# Side-chain substitutions in a minibinder for an Asp23/Gls24 family protein

An exposed strand edge offers backbone hydrogen bonds, but a partner that takes them must also accommodate the surrounding mix of hydrophobic, polar and charged side chains. An 80-residue minibinder faces this problem on the Asp23/Gls24 family envelope stress response protein from an Oscillospiraceae bacterium. All structures and effects on binding described here are computed, not measured.

Target sequence: MNGYYDNDESVGKVKISSDVIASIAENATMEIEGVDSVSTANIGIKGMLTKAKYKKPVKIEINDEMAKIEISIVVDQKARIPDLANAIQLNIKNAIQNMTGLTVLGVDVIIAGISPTNGKQK

Starting binder: QSRLERIVEELLRLIEKGKNRKKMSKLFNELLSQLDDEDIEKDVTELFKKFRAKGPGVIRIRWDAKTGKRVYSGVFPKDQ

This is the structural model for those sequences.
Amino acid sequence: MNGYYDNDESVGKVKISSDVIASIAENATMEIEGVDSVSTANIGIKGMLTKAKYKKPVKIEINDEMAKIEISIVVDQKARIPDLANAIQLNIKNAIQNMTGLTVLGVDVIIAGISPTNGKQK
Amino acid sequence: QSRLERIVEELLRLIEKGKNRKKMSKLFNELLSQLDDEDIEKDVTELFKKFRAKGPGVIRIRWDAKTGKRVYSGVFPKDQ
């Protein structure tokens, strides 16, 4: 029963650390005006049928204390995508570097959808 | 101006037909390479809205923290 975790141990530790980093990225993203939600629900049918095991809206890759972040969001009808993405990218980098000490190499923002006007407020 | 307008017109034509989503992605990415600065901001959001009205699609904005460069790309899955 021992030995089932020789490779999974490393992946498991990265997963635990990735969940915390993902929460930081989500919070930093939701601080930016114009973001409706952090979600992959509107990415398309392909995400639901062929890549369901990667259903989290935040993907973290860490190598040698360097991180790359990918985050999927739904934006407001009135959002200006370039301005919004820039604000999110900077805020995520600052939040992660300040809270974890990781160096952020890059941040990819995926605009997965646009919320309806009637449903923009929660 | 004429080149940019031709790309936009071709994109709008393909969007209305709802076909050839691979070519839509190529033209969208070509448009983005021509529209950096202020023009990208104006056109990207409106074009993305038109794409989403006809099927699934996303815009990816890749940011390299070392160089400060941002690269836009559009992805329109073939499902619909």
């Amino acid at each position: 029963m021992n030995g089932y975790y020789d490779n999974d141990e490393s992946v498991g530790k990265v997963k635990i650390s990735s969940d915390v980093i993902a929460s930081i990225a989500e919070n930093a993203t939701m601080e930016i005006e114009g973001v409706d939600s952090v979600s992959t629900a509107n990415i398309g049918i392909k995400g639901m049928l062929t890549k369901a095991k990667y259903k989290k809206p935040v993907k973290i890759e860490i190598n040698d204390e360097m991180a790359k972040i990918e985050i999927s969001i739904v934006v407001d009808q009135k959002a200006r995508i370039p301005d919004l993405a820039n604000a999110i990218q900077l805020n995520i980098k600052n939040a992660i570097q300040n809270m974890t000490g990781l160096t952020v190499l890059g941040v990819d923002v995926i605009i997965a959808g646009i919320s309806p006007t009637n449903g923009k407020q929660k | 101006q004429s080149r940019l307008e031709r790309i936009v017109e071709e994109l709008l034509r393909l969007i209305e037909k709802g076909k050839n989503r691979k070519k839509m992605s190529k033209l969208f990415n070509e448009l983005l390479s021509q529209l950096d600065d202020e023009d990208i901001e104006k056109d990207v959001t409106e074009l993305f809205k038109k794409f989403r009205a006809k099927g699934p699609g996303v815009i990816r904005i890749r940011w390299d923290a070392k160089t400060g460069k941002r690269v836009y790309s559009g992805v329109f899955p073939k499902d619909q």

Residues belong to the binder unless labeled as the target's. Each variant is built on and compared with the best design so far, initially the starting binder, and only favorable variants are carried forward.

## Variant 1: R52W/R70Q

R52, in helix 3, grazes target N42, A112 and G113, while R70, in strand 2, hydrogen-bonds to target N86 and the target P82 backbone. The pair is computed to be unfavorable. W52 lies against target A112, G113 and I114, but Q70 trades target N86 for Q89, an exchange that may outweigh the added packing.

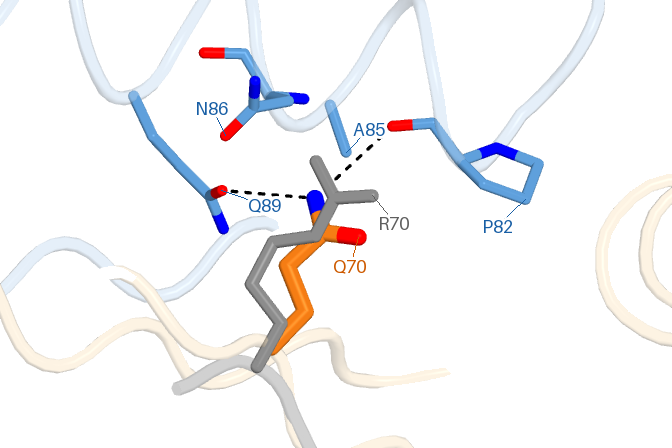
R70Q, with the old side chain gray and the new one orange, beside target P82, A85, N86 and Q89 in blue. Here and below, any dashes link polar atoms that lie close in one sampled model; some don't hold up in repeat predictions, and the text doesn't count them.

## Variant 2: E41N/I59V/I61V

Loop residue E41 touches target P82. In strand 1, I59 and I61 pair with the backbones of target I111 and V109, and I61 packs against target A85 and I111. This variant is computed to be strongly unfavorable. The pairing survives, but target I111 now meets the side chain of V59 instead of position 61, possibly leaving a gap.

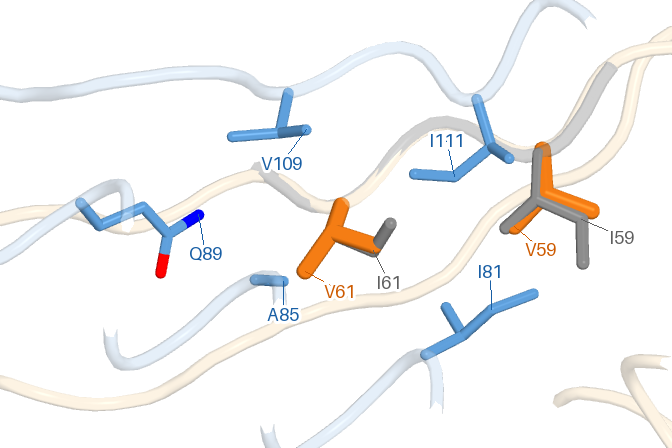
I61V and I59V near target I81, A85, V109 and I111.

## Variant 3: E38D/D39E

Neither loop residue has a lasting target contact. The swap is computed to be neutral and is not kept. Both replacements preserve the charge and stay off the interface.

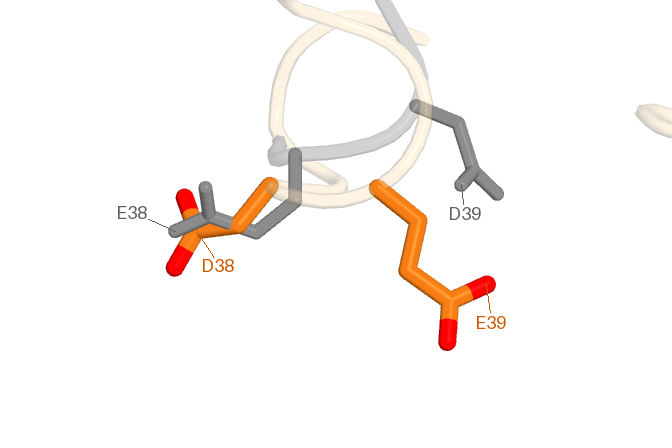
E38D and D39E, with no target residue near enough to draw.

## Variant 4: D64E/R70H/Y72M

D64, in strand 1, brushes target L105. In strand 2, R70 bonds to target P82 and N86, and Y72 rests on target P82. The computed effect is strongly unfavorable. No reliable binding geometry emerges, so contacts cannot identify the cause.

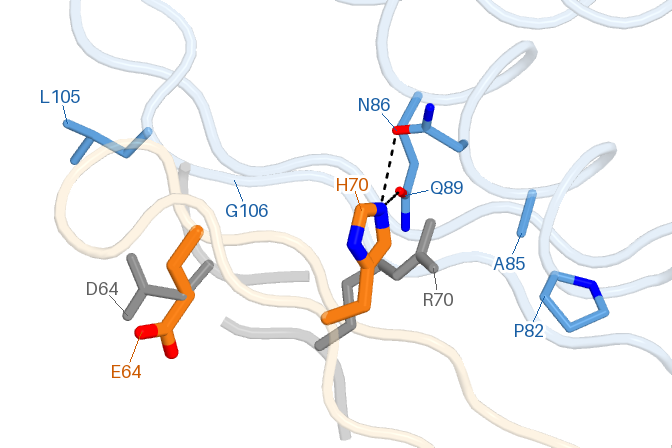
R70H and D64E near target P82, N86, Q89 and L105.

## Variant 5: I59V/I61V

Both isoleucines pair with the target strand, and I61 also contacts target A85 and I111. Without E41N, the two valines are still computed to be strongly unfavorable. V59 again gains packing against target I111 while V61 loses it, suggesting that valine is too short at position 61.

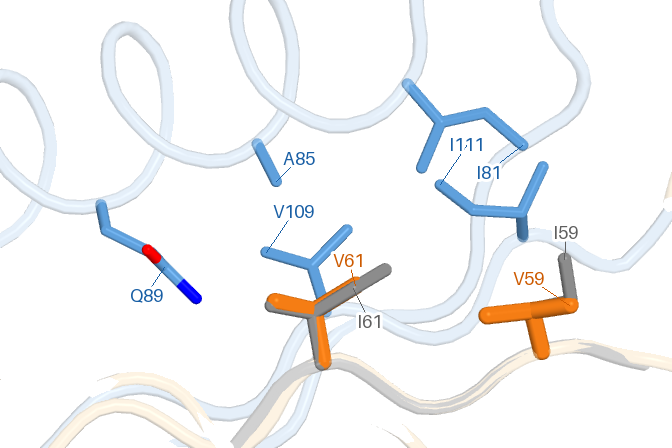
I61V and I59V beside target A85, Q89, V109 and I111.

## Variant 6: R52W/R70A

R52 only skims the target, whereas R70 hydrogen-bonds to target P82 and N86. Replacing both is computed to be unfavorable. W52 reaches target I45 and I114, but A70 makes no stable contact. The missing polar bonds are a plausible cost, although neither substitution is isolated.

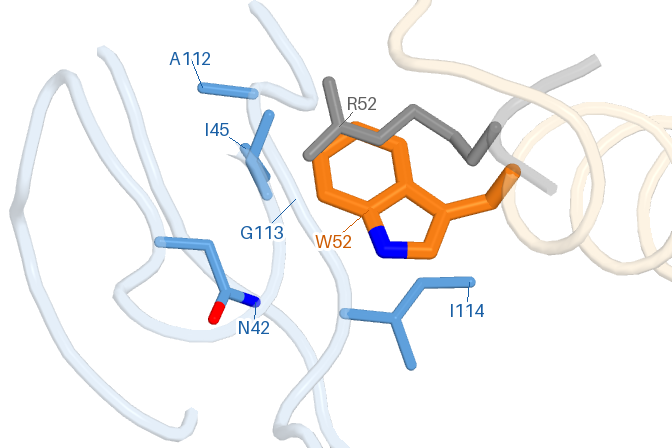
R52W among target N42, I45, A112, G113 and I114.

## Variant 7: F48H/R52W/A65M

F48, in helix 3, sits against target I81, I111 and I114. R52 lightly touches the target, and loop residue A65 pairs with target L105. Together the substitutions are computed to be strongly unfavorable, although W52 and M65 both add contacts. H48 puts a polar ring among the same isoleucines, which may be costly, and W63 loses its packing against target V107.

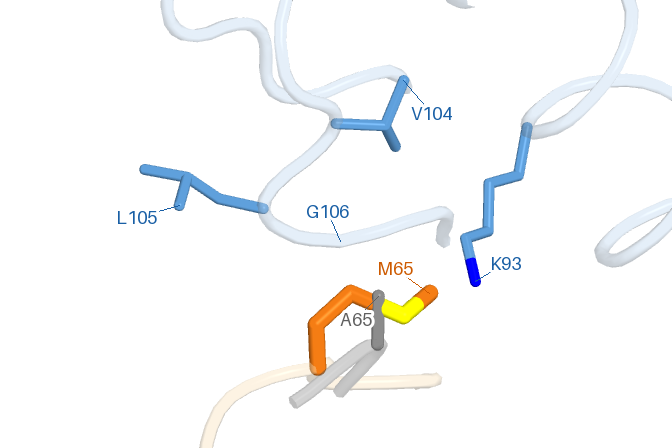
A65M beside target K93, V104, L105 and G106.

## Variant 8: W63K/R70N

W63, in strand 1, covers target Q89, L90, K93 and V107, and R70 bonds to target P82 and N86. The result is computed to be strongly unfavorable. Both replacements hydrogen-bond to target N86, but backbone pairing with target V107 and L105 disappears. The broad indole ring probably helps seat this end of the strand.

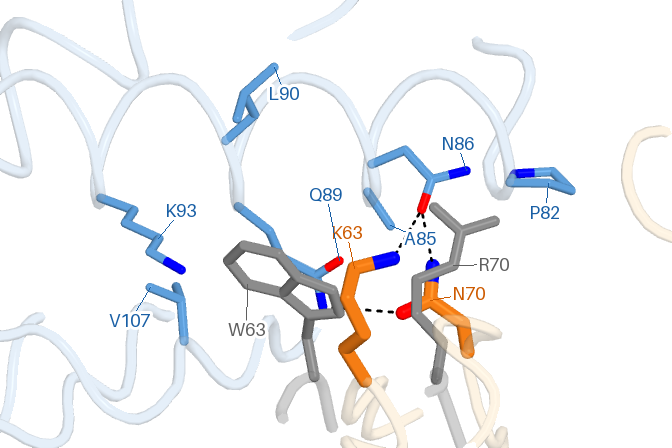
W63K and R70N near target N86, Q89, L90, K93 and V107.

## Variant 9: R52S/I61L

R52 has only glancing contacts, while I61 fits against target A85 and I111. This pair is computed to be strongly unfavorable, and the binder cannot be placed with confidence. Leucine lacks isoleucine's β-branch and may suit the strand less well, but R52S could also contribute.

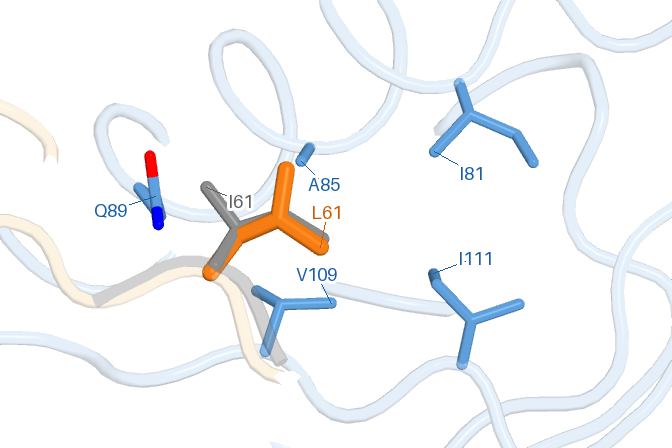
I61L among target I81, A85, Q89, V109 and I111.

## Variant 10: R60I/K66V

R60, in strand 1, forms salt bridges with target E70 and D108 and contacts target I110. Loop residue K66 grazes target L105. The change is computed to be neutral and is not retained. I60 still meets target I110, and V66 settles against target L105, perhaps offsetting the lost salt bridges.

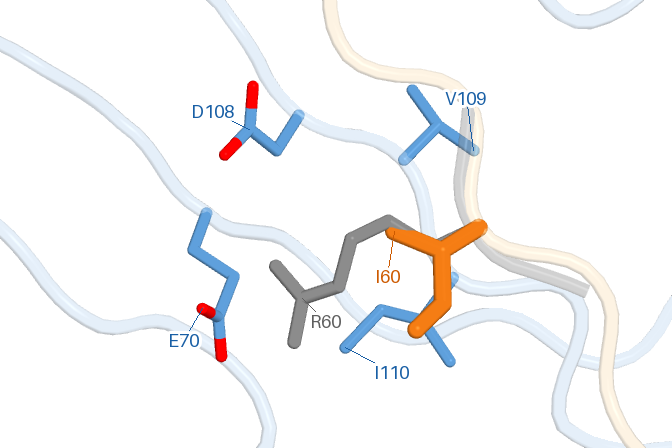
R60I beside target E70, D108, V109 and I110.

## Variant 11: E41N/K42D/V58T

E41 touches target P82 near the like-charged target D83. K42, in helix 3, has no lasting contact, and V58, in strand 1, meets target I110 and A112. The combination is computed to be favorable and becomes the best design so far. N41 removes the like-charge pairing, D42 forms a salt bridge with target R80, and T58 adds contact with target I111. Better charge matching is a likely contributor, though no substitution is tested alone.

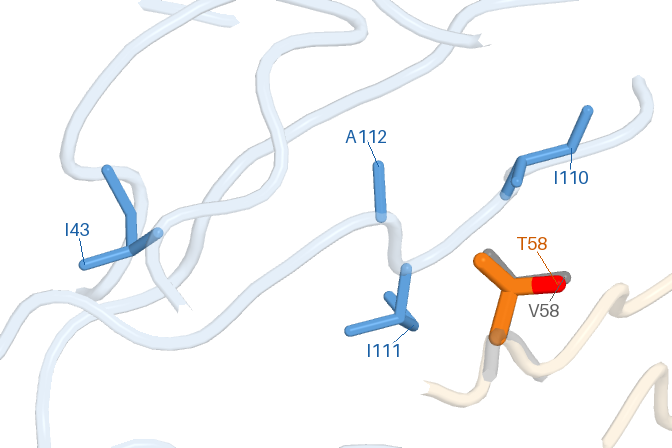
V58T near target I43, I110, I111 and A112.

## Variant 12: R62Y/Y72M/Q80I

R62, in strand 1, forms a salt bridge with target D108, Y72 touches target P82, and terminal Q80 has no stable contact. The computed outcome is strongly unfavorable, with no dependable model of the complex. Losing the charge opposite target D108 may contribute.

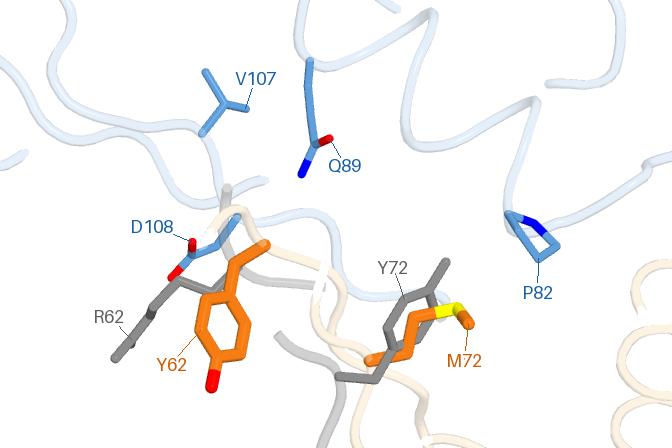
R62Y and Y72M near target P82, Q89, V107 and D108.

## Variant 13: R60Q/R70I/Q80L

R60 bridges target E70 and D108, R70 now rests against target N86, and Q80 lies off the interface. These substitutions are computed to be strongly unfavorable and leave the binding mode uncertain. Because variant 10 tolerates losing the R60 salt bridges, R70I is the likelier cause.

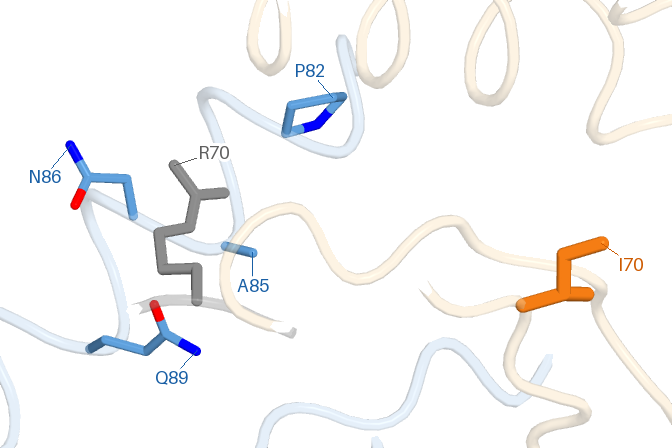
R70I, superimposed on the earlier design's pose, near target P82, A85, N86 and Q89.

## Variant 14: F48H/I59A/Y72A

F48 contacts target I81, I111 and I114, I59 pairs with target I111, and Y72 meets target P82. Changing all three is computed to be strongly unfavorable. No credible pose remains, perhaps because so much nonpolar surface is removed at once.

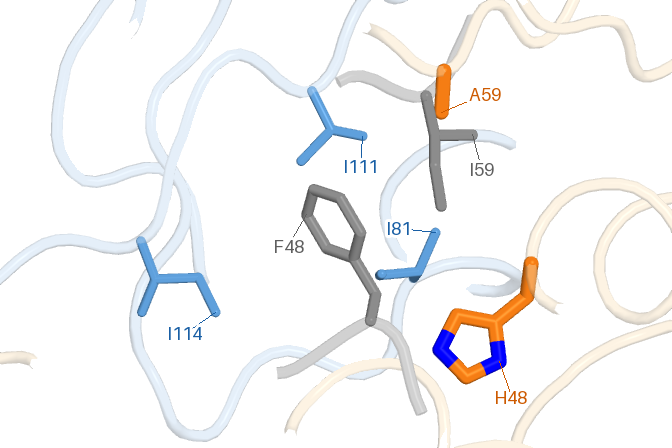
I59A and F48H beside target I81, I111 and I114.

## Variant 15: K19E/R70N

Loop residue K19 lies off the interface, and R70 leans on target N86. The variant is computed to be strongly unfavorable. N70 hydrogen-bonds to target N86 and Q89, yet N41 and T45 lose hold of target P82 and I81, respectively. The shorter side chain may shift the binder, though the K19E charge reversal could also matter.

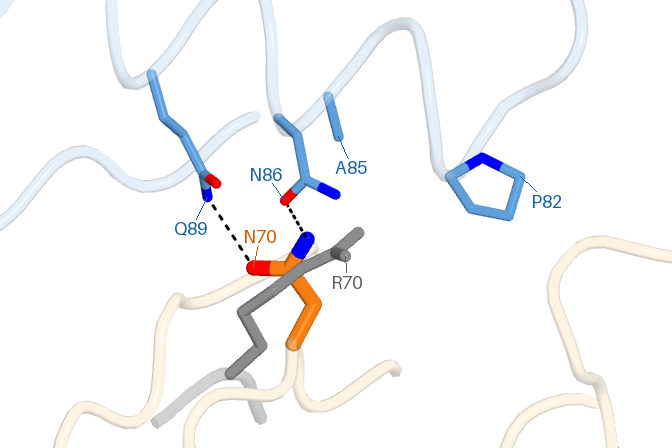
R70N beside target P82, A85, N86 and Q89.

## Variant 16: R52K/R62W/D64R

R52 now hydrogen-bonds to target N42 and touches target I114. R62 forms its salt bridge with target D108, and D64 brushes target L105. This set is computed to be strongly unfavorable, with no trustworthy geometry. It shares the loss of R62 with variant 12, which is suggestive but not decisive.

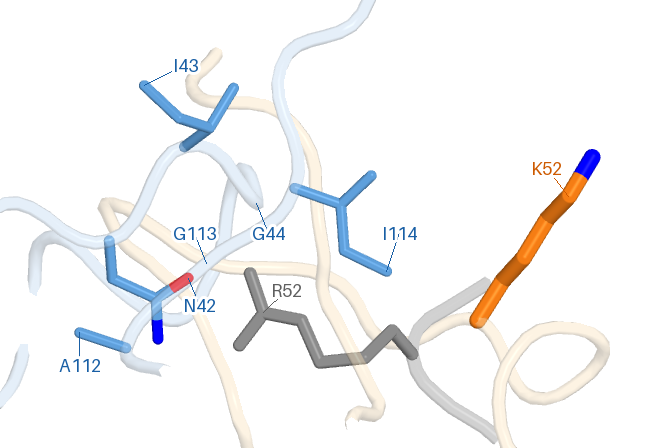
R52K, overlaid on the earlier design's pose, near target N42, A112, G113 and I114.

## Variant 17: T45I/I59V

T45, in helix 3, packs against target I81 and hydrogen-bonds to its backbone, while I59 pairs with target I111. Computed to be favorable, this variant becomes the best design so far. I45 gives up the hydrogen bond and lies against target R80 and P82, and V59 adds packing against target I111.

K49 and R52 gain bonds to the backbones of target A79 and A112, respectively, while N41 and F48 shed contacts, suggesting that helix 3 resettles. The tolerance of I59V here also points to I61V as the liability in variants 2 and 5.

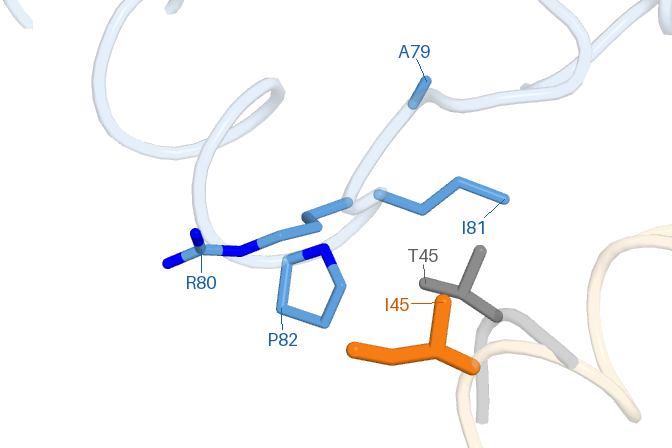
T45I beside target A79, R80, I81 and P82.

## Variant 18: K49A/T58V

K49, in helix 3, bonds to the backbones of target Q77 and A79 and lies along target I81 and I114. T58 bonds to the target I111 backbone. The computed effect is strongly unfavorable, and the binder's placement becomes unreliable. Neither new side chain can hydrogen-bond, which may explain the loss.

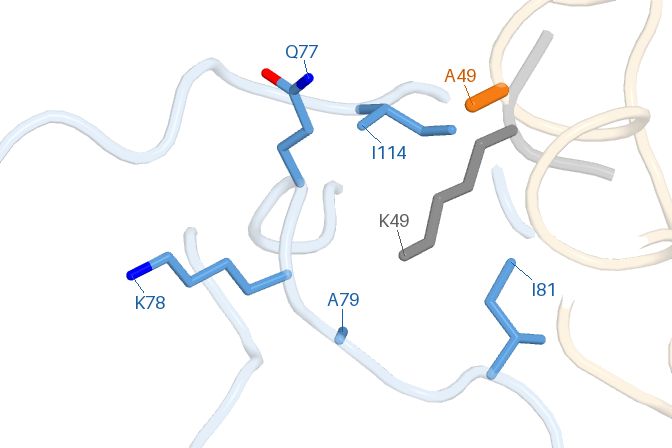
K49A among target Q77, K78, A79, I81 and I114.

## Variant 19: I40E/D64K

Loop residue I40 now touches target P82, and D64 skims target L105. This pair is computed to be strongly unfavorable, with no well-defined complex. Placing a charge at a nonpolar contact could be responsible, as could the charge reversal at position 64.

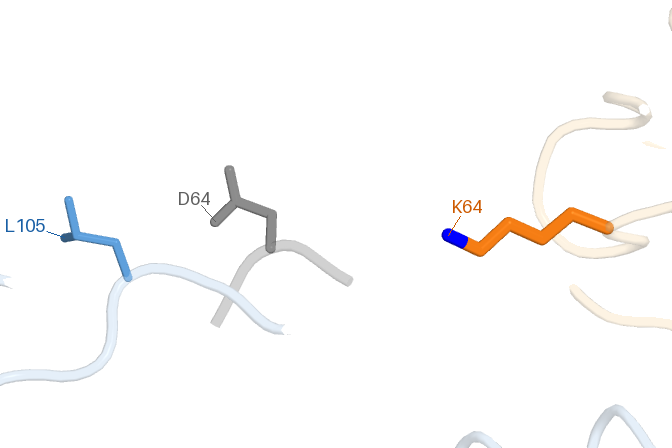
D64K, mapped onto the earlier design's pose, beside target L105.

## The final design and what the target wants

The best design overall is variant 17, which carries E41N/K42D/T45I/V58T/I59V and is computed to be far more favorable than the starting binder, with a confidently predicted interface.

Final binder: QSRLERIVEELLRLIEKGKNRKKMSKLFNELLSQLDDEDINDDVIELFKKFRAKGPGTVRIRWDAKTGKRVYSGVFPKDQ

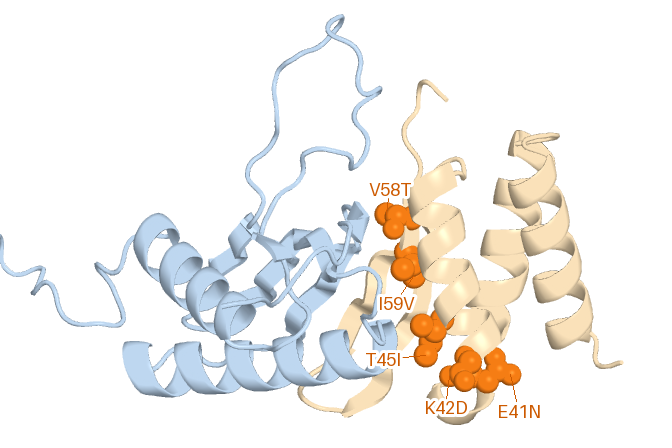
The final complex, with the target pale blue, the binder pale orange and side chains that differ from the start as orange spheres.

The predictions favor a binder whose residues 59 to 65 pair with the backbone of target I111, V109, V107 and L105. Side-chain preferences are inferences, because every variant combines substitutions. The strand appears to need isoleucine at 61 against target A85, tryptophan at 63 across target Q89, L90 and K93, and arginine at 62 opposite target D108. Threonine at 58 and valine at 59 fit beside target I111, while the salt bridges at 60 appear replaceable.

Around the start of the target helix, the predictions favor nonpolar side chains at 40, 45 and 48, a neutral residue at 41 and an acid at 42. They also favor long hydrogen-bond donors: lysine at 49 and arginine at 52 for the target backbone, and arginine at 70 for target N86. They argue against shortening 61 or 70, making 48 polar, removing the ring at 63, or judging a design by its added contacts alone.